# Design review: a nanobody against a Pseudomonadota thioesterase

Target thioesterase, possibly a single domain of the protein: MKFSLPQKKVFLHSSNITVNWGDMDALGHVNNTMYFRYMETARVNWLNSLGIKLGENNQSFIIVNAFCEFLAPLTYPQTLEIKTFISKMGNTSIDISHDLEIEDQDQKPNLIANGFVTCVWFDFKENKSASLPTVLTDLFRNLK

Starting nanobody (VHH): EVQLVESGGGLVQAGGSLRLSCVASGITFLSDNLAWYRQPPGNERDWVATIFNENTYYADSVKGRFTVSRDNAKNTLYLQMNSLEPEDTATYYCWDEKRMIWGQGTLVTVSS

Backbone model:
Amino acid sequence: MKFSLPQKKVFLHSSNITVNWGDMDALGHVNNTMYFRYMETARVNWLNSLGIKLGENNQSFIIVNAFCEFLAPLTYPQTLEIKTFISKMGNTSIDISHDLEIEDQDQKPNLIANGFVTCVWFDFKENKSASLPTVLTDLFRNLK
Amino acid sequence: EVQLVESGGGLVQAGGSLRLSCVASGITFLSDNLAWYRQPPGNERDWVATIFNENTYYADSVKGRFTVSRDNAKNTLYLQMNSLEPEDTATYYCWDEKRMIWGQGTLVTVSS
Repeated sequence: MKFSLPQKKVFLHSSNITVNWGDMDALGHVNNTMYFRYMETARVNWLNSLGIKLGENNQSFIIVNAFCEFLAPLTYPQTLEIKTFISKMGNTSIDISHDLEIEDQDQKPNLIANGFVTCVWFDFKENKSASLPTVLTDLFRNLK
Repeated sequence: EVQLVESGGGLVQAGGSLRLSCVASGITFLSDNLAWYRQPPGNERDWVATIFNENTYYADSVKGRFTVSRDNAKNTLYLQMNSLEPEDTATYYCWDEKRMIWGQGTLVTVSS
């Protein structure tokens, strides 16, 4: 099954993430579960760039699904560029996609994986979903 | 204190070109993440293009026609718009993500 990539998406952020030797499994490639960890780091870096502090006021994003399409293996040592995009915004949720890329010998991006996640803004004190931070609603109204 | 001021908008015929400028004042250097958005009449703001560090990113609707660039010596972000279409009619805004500020906007009208 193929991801249905969004037609309309907005670039948010790009993070460089270093692959650690210990991320590899016994087969000599990065374990597939690590790809989700790398994407999570990219989302956190993006949110920090907007001044959104996870856990502040007992609120944070939680994920309700996550997908990753594995197109090529990763190995140590490599540096990964993860591009983060938003494609849809609800009242309490956002849909995020990621492109995971490495540079080839010609310094051209080579897509090695892509991902998709739905994030819900959640209030842990009230134990329910909450309205998205205003900075997000101001930027992405057209994705509702 | 910090302000973004767009300029270069105007009326242009379809197929024409415009170059928008966004000058940052009250700072000594541009942020690493700058973007252009546009708001068509009666519609919500739409993302157009981003320059993030040294890389550029474009909405599908403008890819190949618009180019975002910057001149750090002039604290200026640019948007070169070629092959303009009536659907490009909008007020264009620059956005500085690090400082979370918008410019005032500059109107672009593309006549058929």

The site has two main parts. On the target's strands, Phe11 meets binder Trp47 and the CDR2 residues Thr50, Phe52 and Tyr57. On its helices, Leu50, Val135 and Leu139 face the binder's CDR3. In a nearby loop, target Lys8 forms a salt bridge with binder Asp46.

All structures and binding changes here are computed from predicted interfaces, and none is measured. Residues are numbered sequentially along each chain, with no antibody numbering scheme. Each mutant makes two swaps in the incumbent, the best binder so far, and is compared with it.

## 1. Phe52Met and Asn55Leu

In CDR2, Phe52 rests against target Phe11, His13 and Ser14, while Asn55 only grazes target Glu81. The mutant ranks lower than the start. It yields no reliable bound structure, so losing the ring at 52 is only a plausible cause.

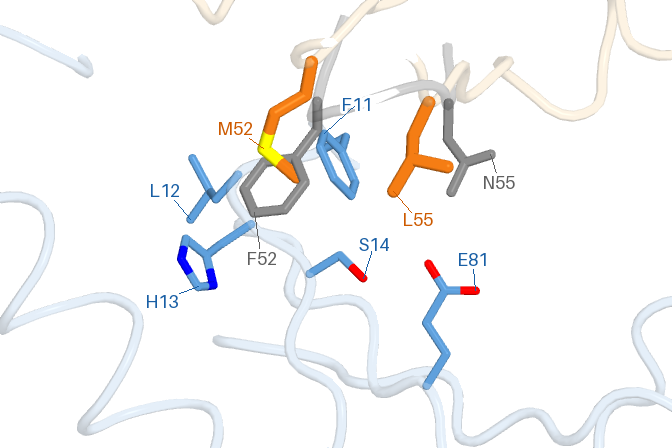
Phe52Met and Asn55Leu, with old side chains in gray, new ones in orange, and target Phe11, Leu12, His13, Ser14 and Glu81 in blue. Only one of the repeated predictions is pictured each time, with dashes for its possible hydrogen bonds; the discussion ignores those that don't recur across predictions.

## 2. Asn33Gly and Trp95Ile

Asn33 in CDR1 brushes target Leu12, and Trp95 in CDR3 lies against target Leu139. The predicted effect is negative. The new contacts are uncertain, but isoleucine offers less nonpolar surface than tryptophan, and glycine may loosen CDR1.

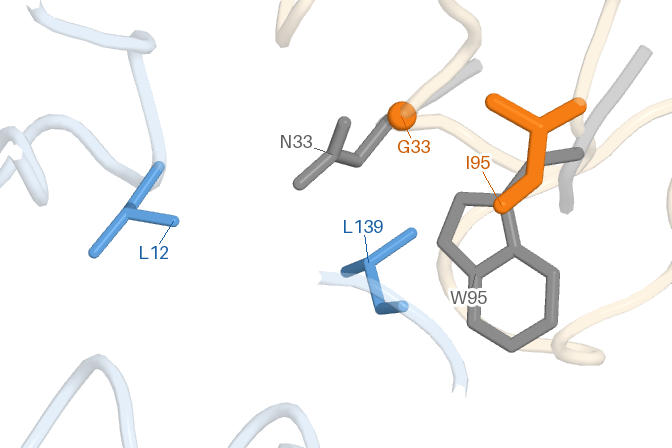
Trp95Ile and Asn33Gly with target Leu12 and Leu139.

## 3. Asn33Arg and Tyr57Gln

Asn33 has only its marginal contact with target Leu12, whereas Tyr57 touches target Phe11 and Lys83 and hydrogen-bonds to Glu81. This pair is predicted to diminish binding. The mutant cannot be placed with confidence. Glutamine can still form hydrogen bonds, but it probably cannot replace the packing of a flat ring.

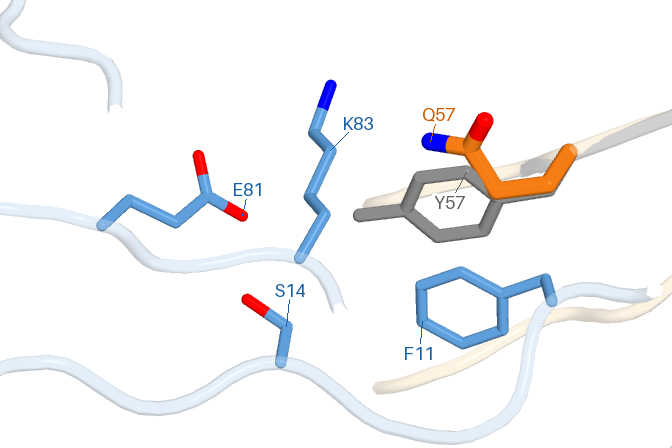
Tyr57Gln laid onto the incumbent's pose, beside target Phe11, Ser14, Glu81 and Lys83.

## 4. Phe52Ala and Tyr57Leu

These swaps replace both CDR2 rings that contact target Phe11, along with the hydroxyl that bonds to target Glu81. The calculation disfavors the mutant. No dependable pose emerges, though the result suggests that smaller aliphatic groups cover this strand surface poorly.

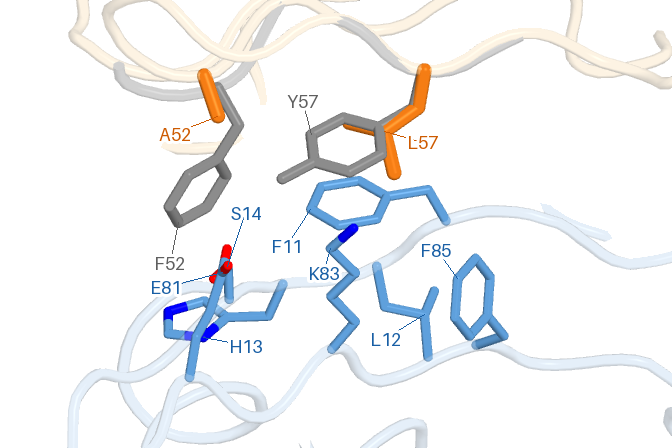
Tyr57Leu and Phe52Ala superimposed on the incumbent's pose, near target residues including Phe11, His13, Glu81 and Lys83.

## 5. Glu97Phe and Met100Leu

In CDR3, Glu97 sits against target Leu50 and Met100 against target Val135. The mutant is predicted to bind worse, leaving the start as incumbent. Its placement is unresolved, so contacts cannot explain why added hydrophobic surface fails to help beside a nonpolar patch.

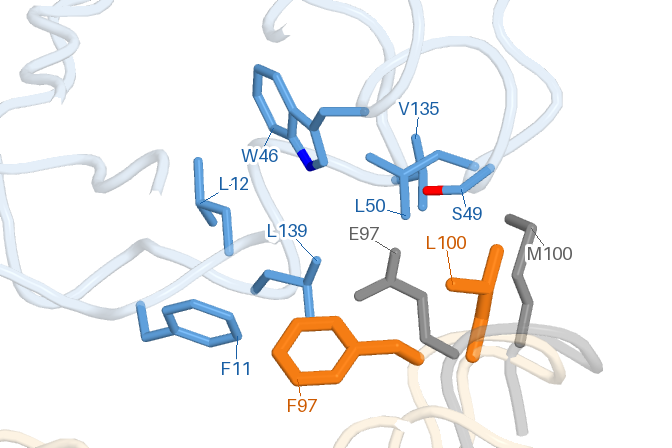
Glu97Phe and Met100Leu among target residues including Trp46, Leu50, Val135 and Leu139.

## 6. Asn33His and Asn55Arg

Both asparagines lie at the fringe of the interface, Asn33 just reaching target Leu12 and Asn55 target Glu81. The mutant ranks far higher and becomes the incumbent, with both swaps carried forward.

Arg55 forms salt bridges with target Glu81 and Glu103, while His33 lightly touches target Phe11 and Leu12. In the binder's framework, Tyr37 gains contact with target Val10, and Arg45 with target Asn142. A long, positive side chain reaching an acidic patch is the likeliest explanation, although the two swaps are not tested separately.

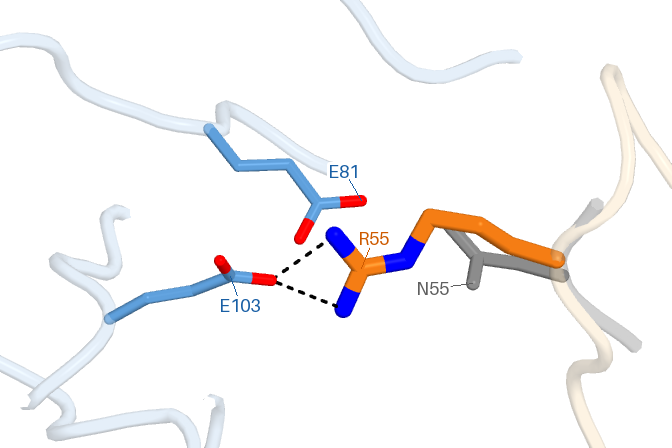
Asn55Arg with target Glu81 and Glu103.

## 7. Arg55Lys and Glu97Leu

Arg55 pairs with target Glu81 and Glu103, and in this incumbent Glu97 lies against target Leu139. The swaps are predicted to boost binding, and both are kept.

Lys55 retains the salt bridge to Glu81 but not the one to Glu103, and Leu97 stays on Leu139. The gain may come from replacing a carboxylate with a hydrocarbon next to a nonpolar helix residue. Bridging to Glu103 appears dispensable.

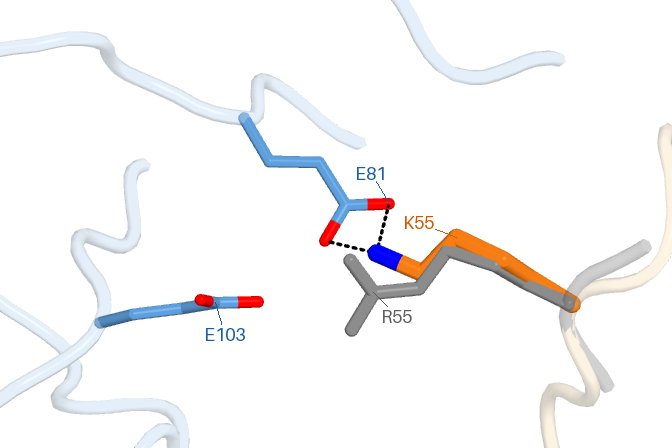
Arg55Lys beside target Glu81 and Glu103.

## 8. Phe52His and Met100Leu

Phe52 still covers target Phe11, His13 and Ser14, while Met100 now meets target Asp138 and Leu139. The predicted effect is strongly negative. There is no trustworthy structure to inspect. Histidine's smaller, more polar ring may suit Phe11 poorly, but Leu100 could share the blame.

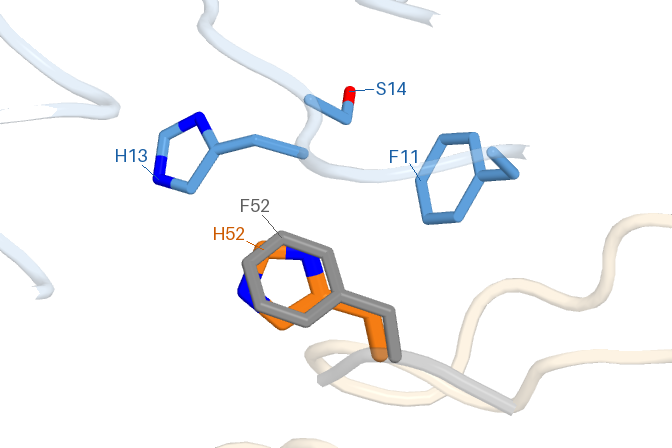
Phe52His with target Phe11, His13 and Ser14.

## 9. Thr50Tyr and Tyr57His

Thr50 touches target Phe11. Tyr57 lies along target Phe11, Ser14 and Lys83, with hydrogen bonds to Ser14 and Glu81. This mutant ranks far lower, and its binding geometry is uncertain. Tyrosine may be too bulky for the space threonine fills, and histidine may be too short to preserve the bonds made from 57.

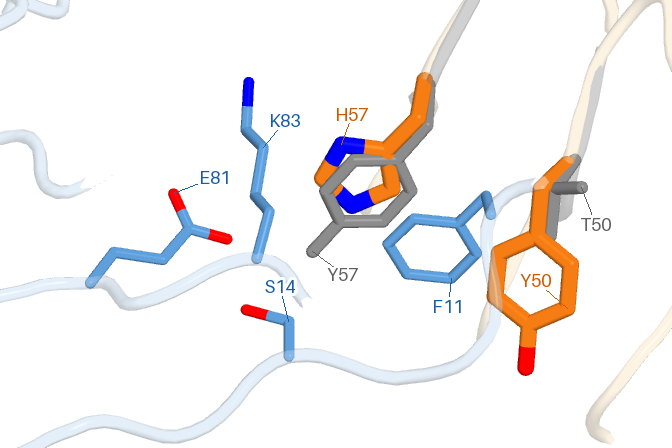
Tyr57His and Thr50Tyr laid onto the incumbent's pose, with target Phe11, Ser14, Glu81 and Lys83.

## 10. Leu30Phe and Leu97Phe

Leu30 in CDR1 has no consistent contact with the target, and Leu97 rests on target Leu139. The calculation disfavors the pair.

Phe30 also stays out of the interface, and Phe97 keeps Leu139 without adding a partner. Meanwhile, binder His33 loses the packing against target Phe11 that it gained in mutant 7. The extra bulk may shift the fit while giving nothing in return.

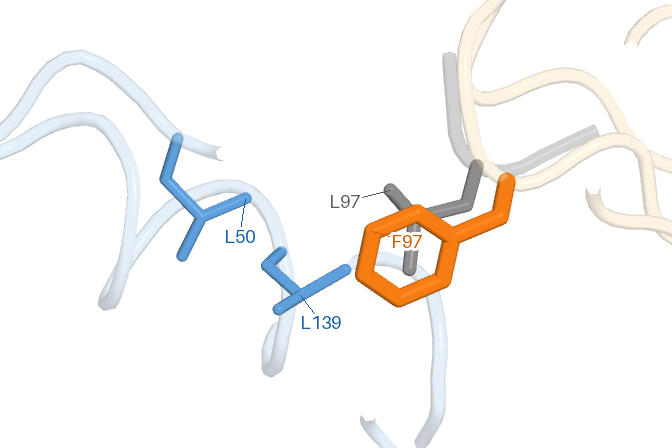
Leu97Phe with target Leu50 and Leu139.

## 11. Leu34Val and Leu97Tyr

Leu34 in CDR1 makes no lasting target contact, while Leu97 again starts against target Leu139. The mutant is predicted to bind better, and both swaps pass into the new incumbent.

Tyr97 spans target Leu50 and Leu139 and hydrogen-bonds to target Trp46. Since both mutants with Phe97 rank lower, the hydroxyl is a plausible source of the advantage, perhaps by holding the ring in place. Val34 remains off the interface, but an indirect contribution cannot be excluded.

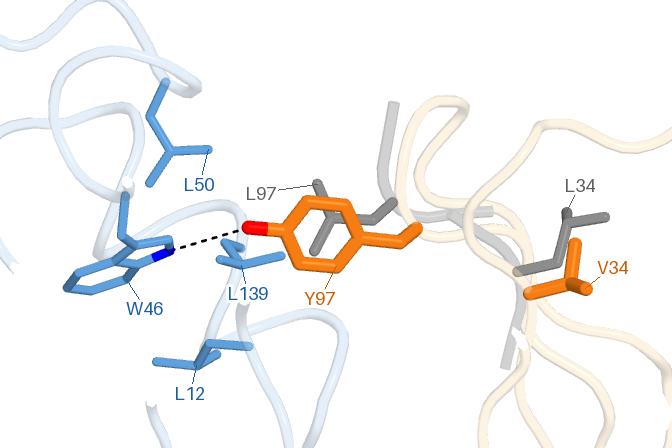
Leu97Tyr and Leu34Val with target Leu12, Trp46, Leu50 and Leu139.

## 12. Asp32Pro and Met100Leu

Asp32 in CDR1 has no stable partner on the target, and Met100 leans on target Leu139. The mutant ranks lower. Pro32 likewise has no partner and Leu100 keeps Leu139, so the contacts do not explain the drop. Proline may strain the loop, or branched leucine may fit less well than flexible methionine.

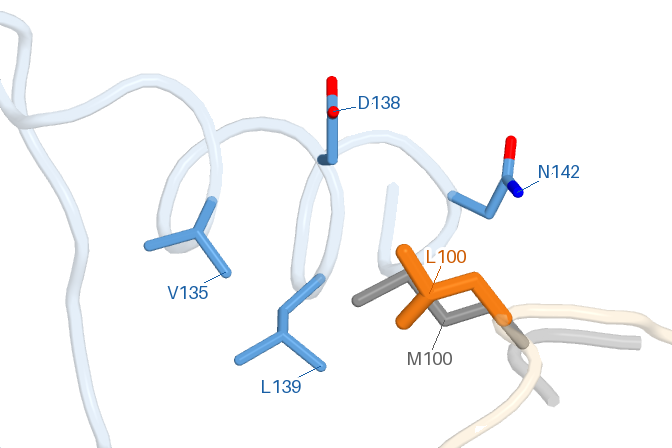
Met100Leu near target Val135, Asp138, Leu139 and Asn142.

## 13. Tyr97Ala and Met100Arg

Tyr97 bonds to target Trp46 and touches Leu50, and both it and Met100 contact target Leu139. Together the swaps are predicted to diminish binding.

Ala97 holds no steady contact, and Arg100 lies against target Val135 instead. Binder Trp95 trades target Asn142 and Leu143 for Leu139, while binder Trp102 loses its hydrogen bond to the Asn142 backbone. Removing the ring and adding a charge seem to unsettle the fit along the helices.

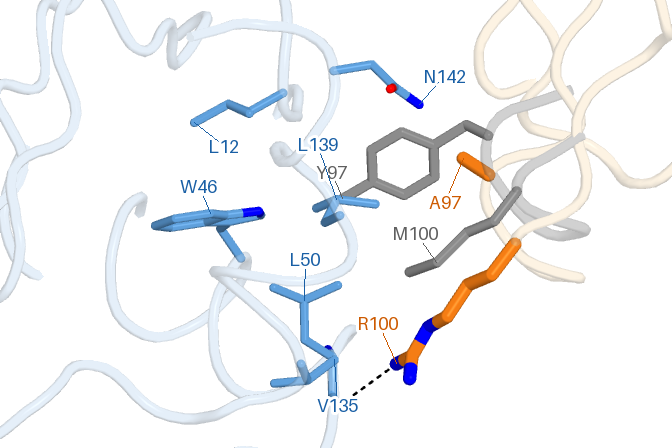
Met100Arg and Tyr97Ala with target residues including Trp46, Leu50, Val135 and Leu139.

## 14. His33Phe and Lys55Asn

His33 sits against target Phe11, and Lys55 makes the salt bridge to target Glu81. The calculation strongly disfavors this mutant.

Phe33 contacts both Phe11 and Leu12 on the target, but the short, neutral Asn55 has no regular partner. The lost salt bridge probably outweighs any added packing, which agrees with the reading of mutant 6.

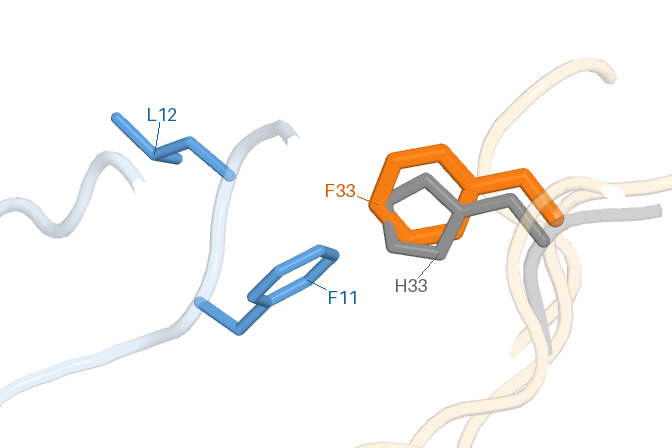
His33Phe beside target Phe11 and Leu12.

## 15. Phe52Asp and Tyr57Trp

Phe52 and Tyr57 share target Phe11 and Ser14. Phe52 also reaches target His13, while Tyr57 touches target Lys83 and bonds to Glu81. The mutant is predicted to bind far worse, with no well-defined pose. Aspartate would put a charge against the nonpolar Phe11, and tryptophan adds bulk while giving up the hydroxyl, so either could be responsible.

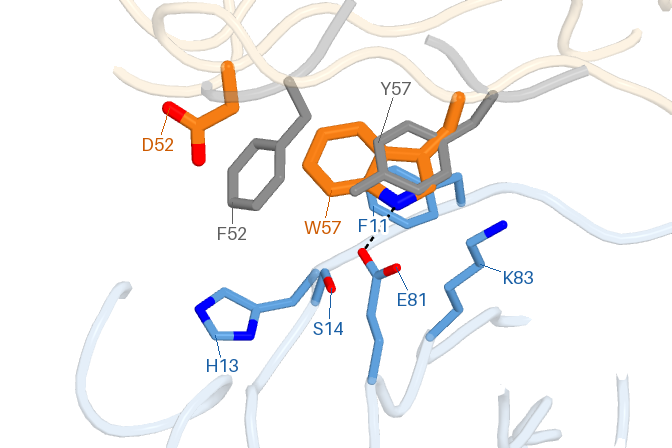
Tyr57Trp and Phe52Asp with target Phe11, His13, Ser14, Glu81 and Lys83.

## 16. Phe52Leu and Tyr97Asn

Phe52 faces target Phe11, His13 and Ser14 on the strands, and Tyr97 engages target Trp46, Leu50 and Leu139 on the helices. The predicted effect is large and negative.

Leu52 keeps the same partners, but Asn97 only skims the two leucines and lacks the bond to Trp46. Binder His33 also loses its packing on Phe11. The change at 97 is the most visible loss, although the milder drop with Ala97 suggests that Leu52 may carry a cost too.

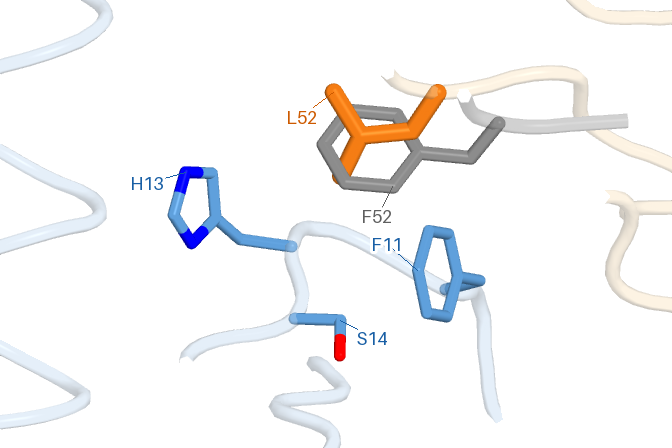
Phe52Leu with target Phe11, His13 and Ser14.

## 17. Phe52Leu and Lys55Leu

Leucine replaces both the ring that lies on target Phe11, His13 and Ser14 and the lysine paired with target Glu81. The mutant ranks far below the incumbent. Its position on the target is unclear, but leucine cannot form a salt bridge, and that loss probably compounds any poorer fit at 52.

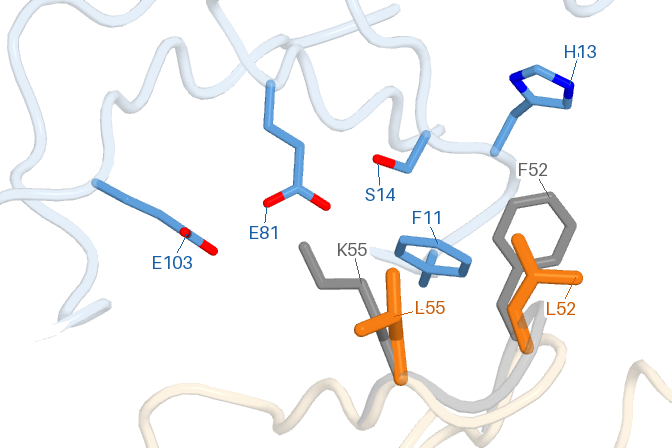
Phe52Leu and Lys55Leu overlaid on the incumbent's pose, with target Phe11, His13, Ser14, Glu81 and Glu103.

## The best design

Mutant 11 ranks highest overall: EVQLVESGGGLVQAGGSLRLSCVASGITFLSDHVAWYRQPPGNERDWVATIFNEKTYYADSVKGRFTVSRDNAKNTLYLQMNSLEPEDTATYYCWDYKRMIWGQGTLVTVSS

It differs from the start by Asn33His, Leu34Val, Asn55Lys and Glu97Tyr. It is predicted to bind far better than the start, and its interface is modelled with confidence.

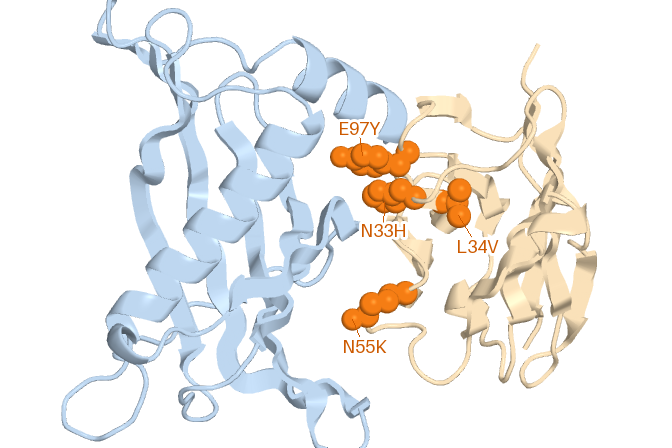
The whole final complex, with the target in pale blue, the binder in pale orange and the side chains that differ from the start as orange spheres.

## What this target wants from a binder

On the strands, the predictions favor surrounding target Phe11 with binder His33, Trp47, Thr50, Phe52 and Tyr57, a set of rings around one small residue. Beside this cluster they favor a long, positive side chain at binder position 55 to pair with target Glu81. Arginine and lysine both make that bridge, and the best design has lysine.

On the helices, they favor tyrosine at binder position 97, with its ring on target Leu50 and Leu139 and a hydrogen bond to Trp46. Binder Met100 adds cover on Leu139, while Trp95 and Trp102 lie against target Asn142 and Leu143. The framework contributes further through Tyr37, on target Val10 and Leu143, and Asp46, paired with target Lys8.

The calculation argues against replacing binder Phe52 or Tyr57, even with other aromatics, and against removing the charge at 55. It also disfavors mutants with tyrosine at 50, isoleucine at 95, leucine or arginine at 100, and alanine, asparagine or phenylalanine at 97. Because every swap comes with a partner, these preferences are inferences, best supported where they recur, at positions 52, 55, 57 and 97.